Student: The target is the toxin component of a PIN family toxin-antitoxin system from Bacteroidota.

Target sequence: MPHPGRLRLVVDTNIISYLLTSSFTSLVNGWRTGRFVVLFSEPQINELLDVLSRPRIRNRVPERIANTFITALRRNATRVETTSIVDVCRDKKDNFLLALAQDGLADLLITGDENLLVVERFGGTIILSPSEFTSAFN

Starting nanobody sequence: EVQLVESGGGLVQAGGSLRLFCAASGFTVSDYAMAWLRQAPGKRREWVALIRRSGSAVYADSVKDRFTISRDNAKNTVSLQMNSLKPEDTAIYFCARSNPYGVDLWGQGTQVTVSS

Computed backbone of the complex, before any changes:
């Protein structure tokens, strides 16, 4: 897969705990160093900040990594106002992720959701599982 | 009973080609994403290529345009055609069955050595 400069990514928030484990550090490190631009809607940022502030999440995510991610969300998150109406998937939350990807001009949408994965490509956005992303971006 | 068995590894000169094969038993390869990973001495295991259930493929940048992953559903096999081999391609190559989050079944690996 070509690397046309800084890739713009939408990440399904359902995989955030997986995203923050050591097994998926390539995405997080790429975001920190500017290799990737990670796109969020404002509601997603607020949800993530709330969830990641809870002590129970510490059992799944190293505290240092969670605190680093919270700091990045507060200071440097790339926010996208989602205005497109998408009706490709049966599930409305999947359509919201596609709308975010469209309005944010995402190159990639990373998800574990088979309903999204079967779509494979939405406009200029390629839909990848975490495994497929890691295969392409070590 | 469920297993992956790699073959086709060996010694090859730089610039040469080699084809790896992976025979699956106990499941149907077309029902899963299948992958090749590799591990060079002293390095972390890295993804090389993945073939989706649909048949579309994803490649690491380091092997793009040189390697081709393919699947033979009739033989229940996955293969990796490796062209224009370089010494840095030297590694143990593993066939893998992938779910969306990682590898859930590993082969034993086959050695590929690329000499100058």
């Amino acid at each position: 897969m070509p690397h046309p400069g800084r890739l713009r990514l939408v990440v399904d928030t359902n995989i955030i705990s997986y995203l923050l484990t050591s097994s998926f550090t390539s995405l997080v490190n790429g975001w920190r160093t500017g290799r990737f631009v990670v796109l969020f809607s404002e509601p997603q940022i607020n949800e993530l900040l709330d969830v990641l502030s809870r002590p129970r999440i510490r059992n799944r995510v190293p505290e240092r990594i969670a605190n680093t991610f919270i700091t990045a969300l507060r200071r440097n998150a790339t926010r996208v106002e989602t205005t497109s109406i998408v009706d490709v998937c049966r599930d409305k939350k999947d359509n919201f992720l596609l709308a975010l990807a469209q309005d944010g001009l995402a190159d990639l949408l990373i998800t574990g959701d088979e309903n999204l994965l079967v779509v494979e490509r939405f406009g200029g956005t390629i839909i990848l599982s975490p495994s497929e992303f890691t295969s392409a971006f070590n | 009973e469920v297993q992956l068995v790699e073959s086709g590894g060996g010694l090859v000169q730089a610039g040469g080609s080699l084809r790896l094969f992976c025979a699956a038993s106990g499941f149907t390869v077309s029902d899963y994403a299948m992958a090749w990973l590799r591990q060079a001495p002293g390095k972390r295991r890295e993804w090389v290529a993945l073939i989706r259930r649909s048949g579309s493929a994803v490649y690491a940048d380091s092997v793009k345009d040189r390697f081709t992953i393919s699947r033979d559903n009739a033989k229940n096999t996955v293969s990796l055609q490796m062209n224009s081999l370089k010494p840095e391609d030297t590694a143990i190559y593993f066939c893998a069955r992938s779910n969306p989050y990682g590898v859930d079944l590993w082969g034993q690996g086959t050695q590929v050595t690329v000499s100058s």

Tutor: Every structure and binding outcome we discuss is computed, not measured.

Student: Numbering each chain sequentially, the first step is Val58→Ile in the binder's CDR2. Valine rests against the target's Ser135 and Ala136. What does an extra carbon do?

Tutor: It is expected to enhance affinity, so Ile58 enters the baseline. Isoleucine keeps those contacts and also reaches Glu132, probably fitting this helix more fully. The binder's Arg52 loses its salt bridge to Glu120, but the design gains overall.

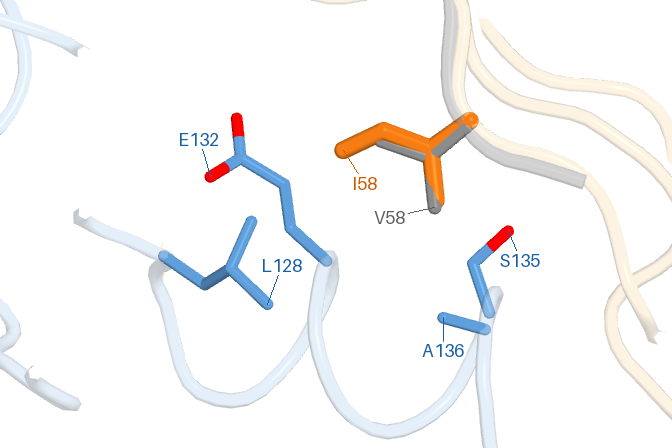
Val58→Ile beside target Glu132, Ser135 and Ala136, with the old side chain gray, the new one orange and target residues blue. These views use one predicted model apiece and draw its polar contacts as dashes; the discussion ignores those that don't recur across predictions.

Student: What about Ala33→Arg in CDR1? The alanine has no consistent contact with the target.

Tutor: This is a better predicted binder, and the mutation is carried forward. Arg33 forms salt bridges with the target's Glu114 and Glu132 and lies against the latter, while the Arg52 bridge to Glu120 returns. A long, positive side chain seems to reach acidic groups that alanine cannot.

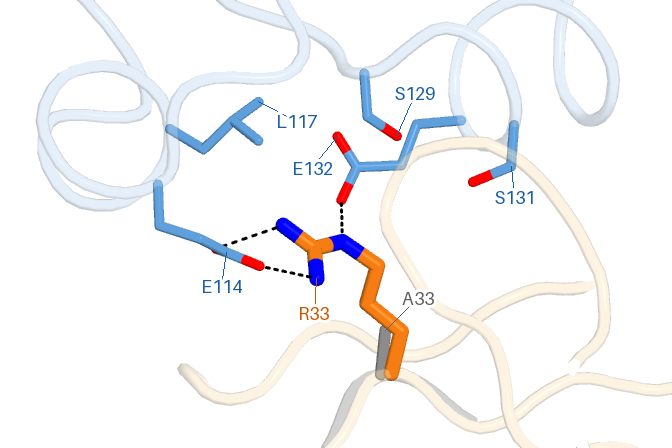
Ala33→Arg with target Glu114, Leu117, Ser129, Ser131 and Glu132.

Student: Next is Ser54→Arg + Ser98→Val. Ser54 in CDR2 hydrogen-bonds to the target's Glu120, and Ser98 in CDR3 to its Ser131.

Tutor: The calculation favors the pair, and both join the baseline. Arg54 lies along Glu120 and hydrogen-bonds to the backbone of Val118, while Val98 only grazes Ser131. Nearby contacts shift: the binder's Trp47 trades Ser131 for Asn138, Leu50 takes over Ser135 from Ile58, and Arg52 again loses its Glu120 salt bridge. Longer reach at 54 may help, but neither mutation can be credited separately.

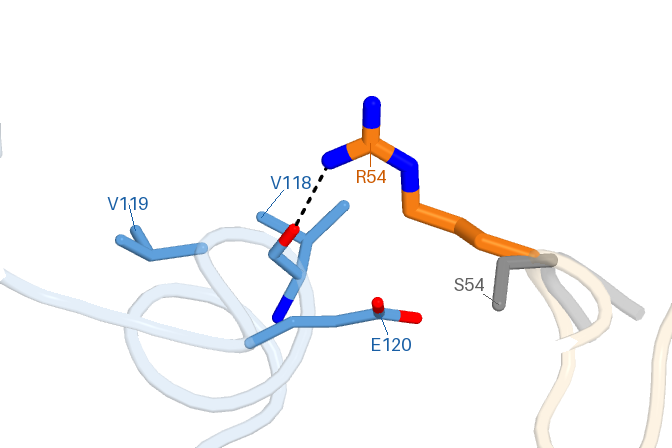
Ser54→Arg with target Val118, Val119 and Glu120.

Student: Arg53 in CDR2 makes a salt bridge with the target's Glu114. How does Arg53→Pro fare?

Tutor: Predicted affinity is essentially unchanged, and the baseline keeps arginine. Proline makes no lasting contact, so that bridge appears dispensable, perhaps because Arg33 also pairs with Glu114.

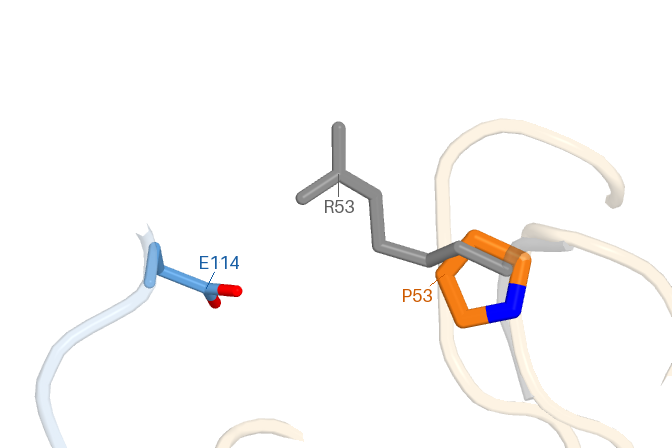
Arg53→Pro with target Glu114.

Student: And Arg54→Met, replacing the side chain that touches Glu120 and bonds to the Val118 backbone?

Tutor: The calculation has no real preference, so Arg54 stays. Methionine gives up the hydrogen bond but nestles against both Val118 and Glu120. This suggests that a long side chain can serve here without a charge.

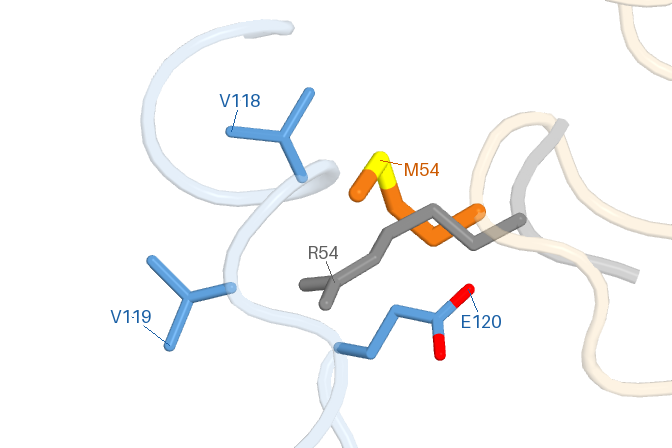
Arg54→Met with target Val118, Val119 and Glu120.

Student: Ile58 now sits against the target's Glu132 and Ala136. What happens with Ile58→His?

Tutor: That is expected to reduce affinity sharply. Histidine merely brushes Ser135, the binder's Trp47 loses its packing and backbone hydrogen bond with Asn138, and Leu50 leaves Ser135. A flat, polar ring probably fits poorly where a branched hydrocarbon sat, disturbing its neighbors too.

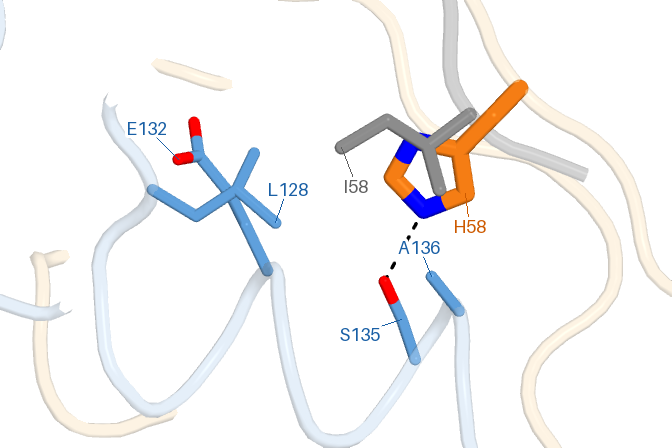
Ile58→His with target Leu128, Glu132, Ser135 and Ala136.

Student: Leu50 in CDR2 contacts Glu132 and Ser135 on the same target helix. How about Leu50→Phe?

Tutor: It is a much poorer predicted binder. Phenylalanine touches Ser131 and Glu132, but Trp47 loses its hold on Asn138, and Arg33 no longer packs against Glu132. The ring may be too bulky to let the surrounding residues settle against the helix.

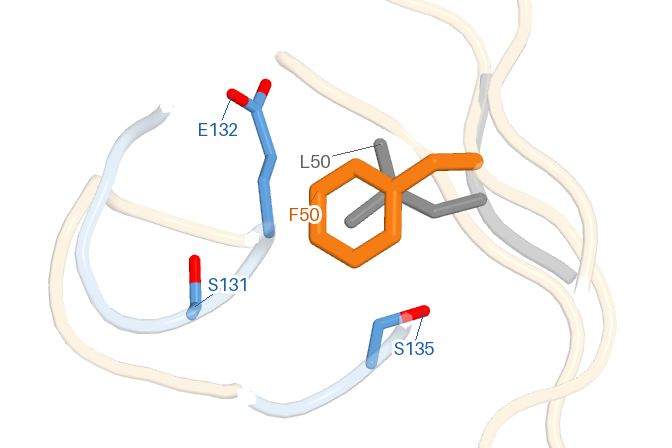
Leu50→Phe with target Ser131, Glu132 and Ser135.

Student: Then Gly102→Gln in CDR3, where glycine makes only glancing contact with the target's Ser131?

Tutor: Affinity is expected to stay about level, and glycine remains. Glutamine hardly touches Ser131 either, so the added side chain seems to be accommodated without finding a useful partner.

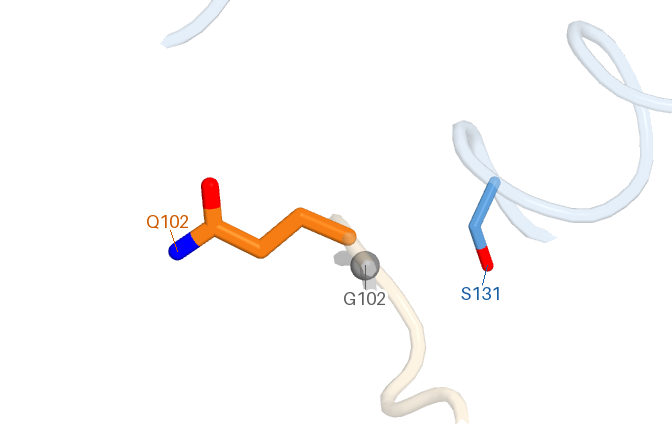
Gly102→Gln with target Ser131.

Student: Now Arg52→Asn + Tyr101→Leu. Arg52 in CDR2 lies against the target's Glu120 and Glu132, forms a salt bridge with Glu132 and hydrogen-bonds to the Ile127 backbone. Tyr101 in CDR3 contacts Ile15, Tyr18 and Pro130, and its backbone bonds to Tyr18.

Tutor: The pair is strongly disfavored by the calculation. No reliable binding arrangement emerges, so there are no new contacts to interpret. Asparagine lacks arginine's reach and charge, and leucine lacks tyrosine's broad ring. Either loss, or both, could be responsible.

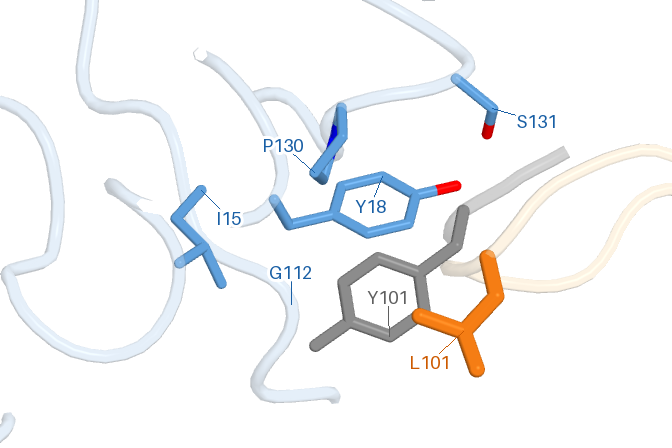
Tyr101→Leu, overlaid on the earlier design's pose, with target Ile15, Tyr18, Gly112, Pro130 and Ser131.

Student: What does Ile58→Arg do, given that isoleucine touches the target's acidic Glu132 as well as Ala136?

Tutor: A large drop in affinity is expected, and the nanobody cannot be placed with confidence. Taken with histidine, this suggests that the site wants a compact, nonpolar side chain. A nearby glutamate does not guarantee that arginine will fit.

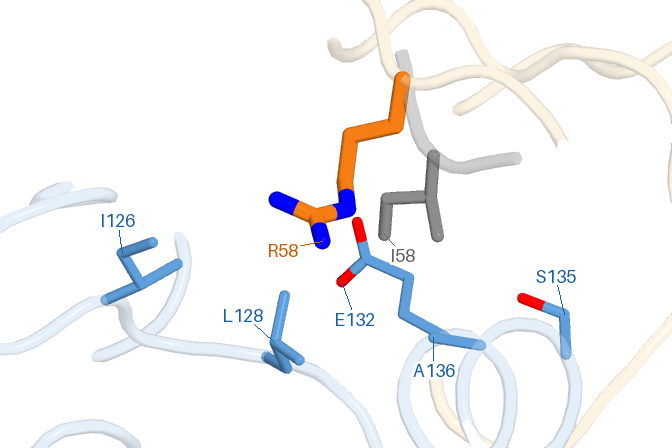
Ile58→Arg with target Ile126, Leu128, Glu132, Ser135 and Ala136.

Student: And Leu50→Ser, at the other position that rests on Glu132 and also meets Ser135?

Tutor: The calculation heavily disfavors it, leaving the bound arrangement uncertain. Serine presumably leaves a gap where leucine supplied nonpolar surface. With phenylalanine also faring badly, this position seems to need a side chain of leucine's size and shape.

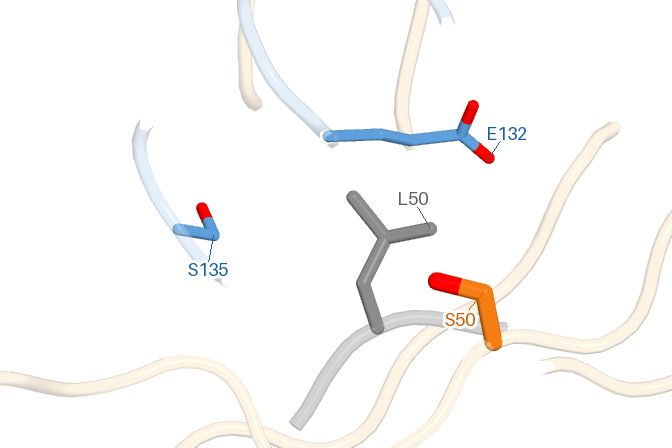
Leu50→Ser with target Glu132 and Ser135.

Student: Ser56 in CDR2 just skims the target's Glu120. What comes of Ser56→His?

Tutor: The result is a comparable predicted binder, so serine stays. Histidine forms no persistent contact, which fits a position at the edge of the interface.

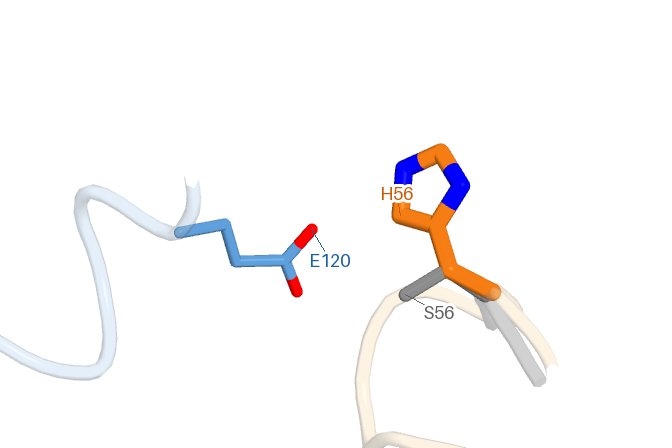
Ser56→His with target Glu120.

Student: How does Arg54→Lys compare, considering arginine's contacts with Glu120 and the Val118 backbone?

Tutor: Little change in affinity is expected, and the baseline holds. Lysine keeps the hydrogen bond and lies against both target residues. Arginine, methionine and lysine all seem to supply enough length to cover this loop and helix end.

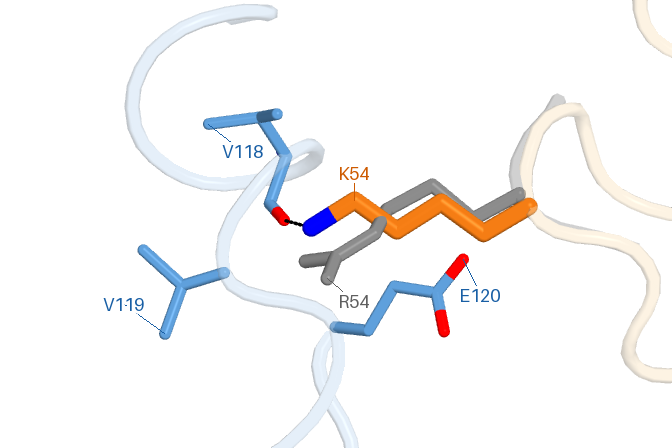
Arg54→Lys with target Val118, Val119 and Glu120.

Student: What about Arg33→His? The arginine bridges the target's Glu114 and Glu132.

Tutor: That makes a far poorer predicted binder. Histidine scarcely reaches Glu132, and both salt bridges disappear. The binder's Arg52 and Arg54 stop packing on Glu120, and Trp47 shifts its packing from Asn138 to Ser131. Histidine is shorter and mostly uncharged at neutral pH, so, like alanine, it probably cannot engage the two glutamates.

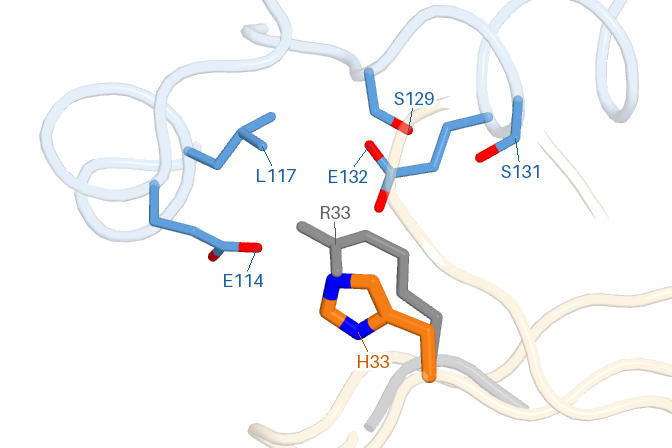
Arg33→His with target Glu114, Leu117, Ser129, Ser131 and Glu132.

Student: And Val98→Ile + Tyr101→Phe? Val98 only grazes the target's Ser131, while Tyr101 lies against Ile15, Tyr18 and Pro130.

Tutor: Together they are expected to reduce affinity greatly. Yet Ile98 still grazes Ser131, and Phe101 keeps tyrosine's contacts, including the backbone bond to Tyr18, and adds Gly112. Elsewhere, Trp47 loses its contacts with Asn138. The local contacts do not explain so large a drop, and we cannot assign it to either mutation.

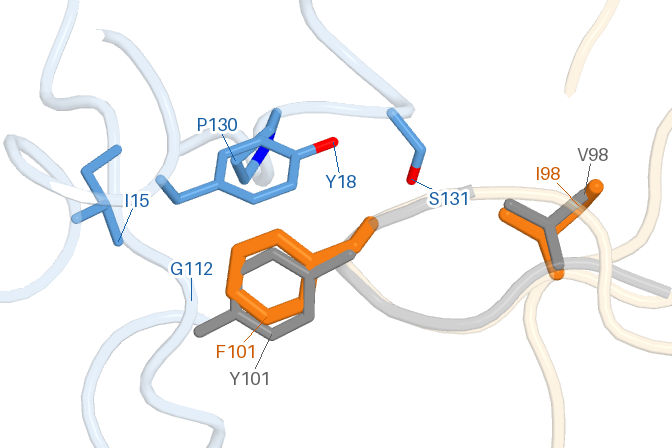
Val98→Ile + Tyr101→Phe with target Ile15, Tyr18, Gly112, Pro130 and Ser131.

Student: Which design comes out best overall?

Tutor: The one carrying Ala33→Arg + Ser54→Arg + Val58→Ile + Ser98→Val. It is a much better predicted binder than the starting nanobody, with a confidently modelled interface.

Final sequence: EVQLVESGGGLVQAGGSLRLFCAASGFTVSDYRMAWLRQAPGKRREWVALIRRRGSAIYADSVKDRFTISRDNAKNTVSLQMNSLKPEDTAIYFCARVNPYGVDLWGQGTQVTVSS

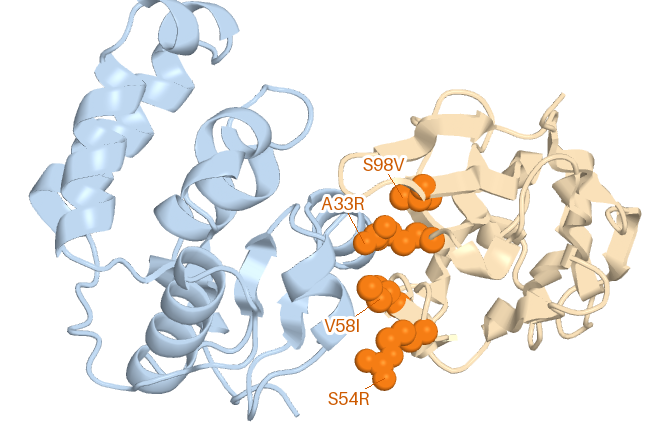
The whole final complex, with the target pale blue, the binder pale orange and side chains that differ from the start as orange spheres.

Student: So what does this target want from a binder?

Tutor: The predictions favor arginine at binder position 33, pairing with the target's Glu114 and Glu132, and closely fitted aliphatic side chains along the Glu132 to Ala136 stretch of helix: leucine at 50 and isoleucine at 58. Beside them, the framework's Trp47 meets Thr134, Ser135 and Asn138, and several poor variants lose that last contact.

The favored design also keeps Arg52 on Glu132 and the Ile127 backbone, Pro100 against Leu117 with backbone bonds to Ser129 and Ser131, and Tyr101 against Ile15, Tyr18 and Pro130, though none of these is tested alone. Position 54 accepts long side chains, charged or not, and 53, 56 and 102 tolerate the substitutions tried.

The calculations argue against histidine at 33, a ring or a small polar residue at 50, bulky polar residues at 58, and both paired changes that replace Tyr101.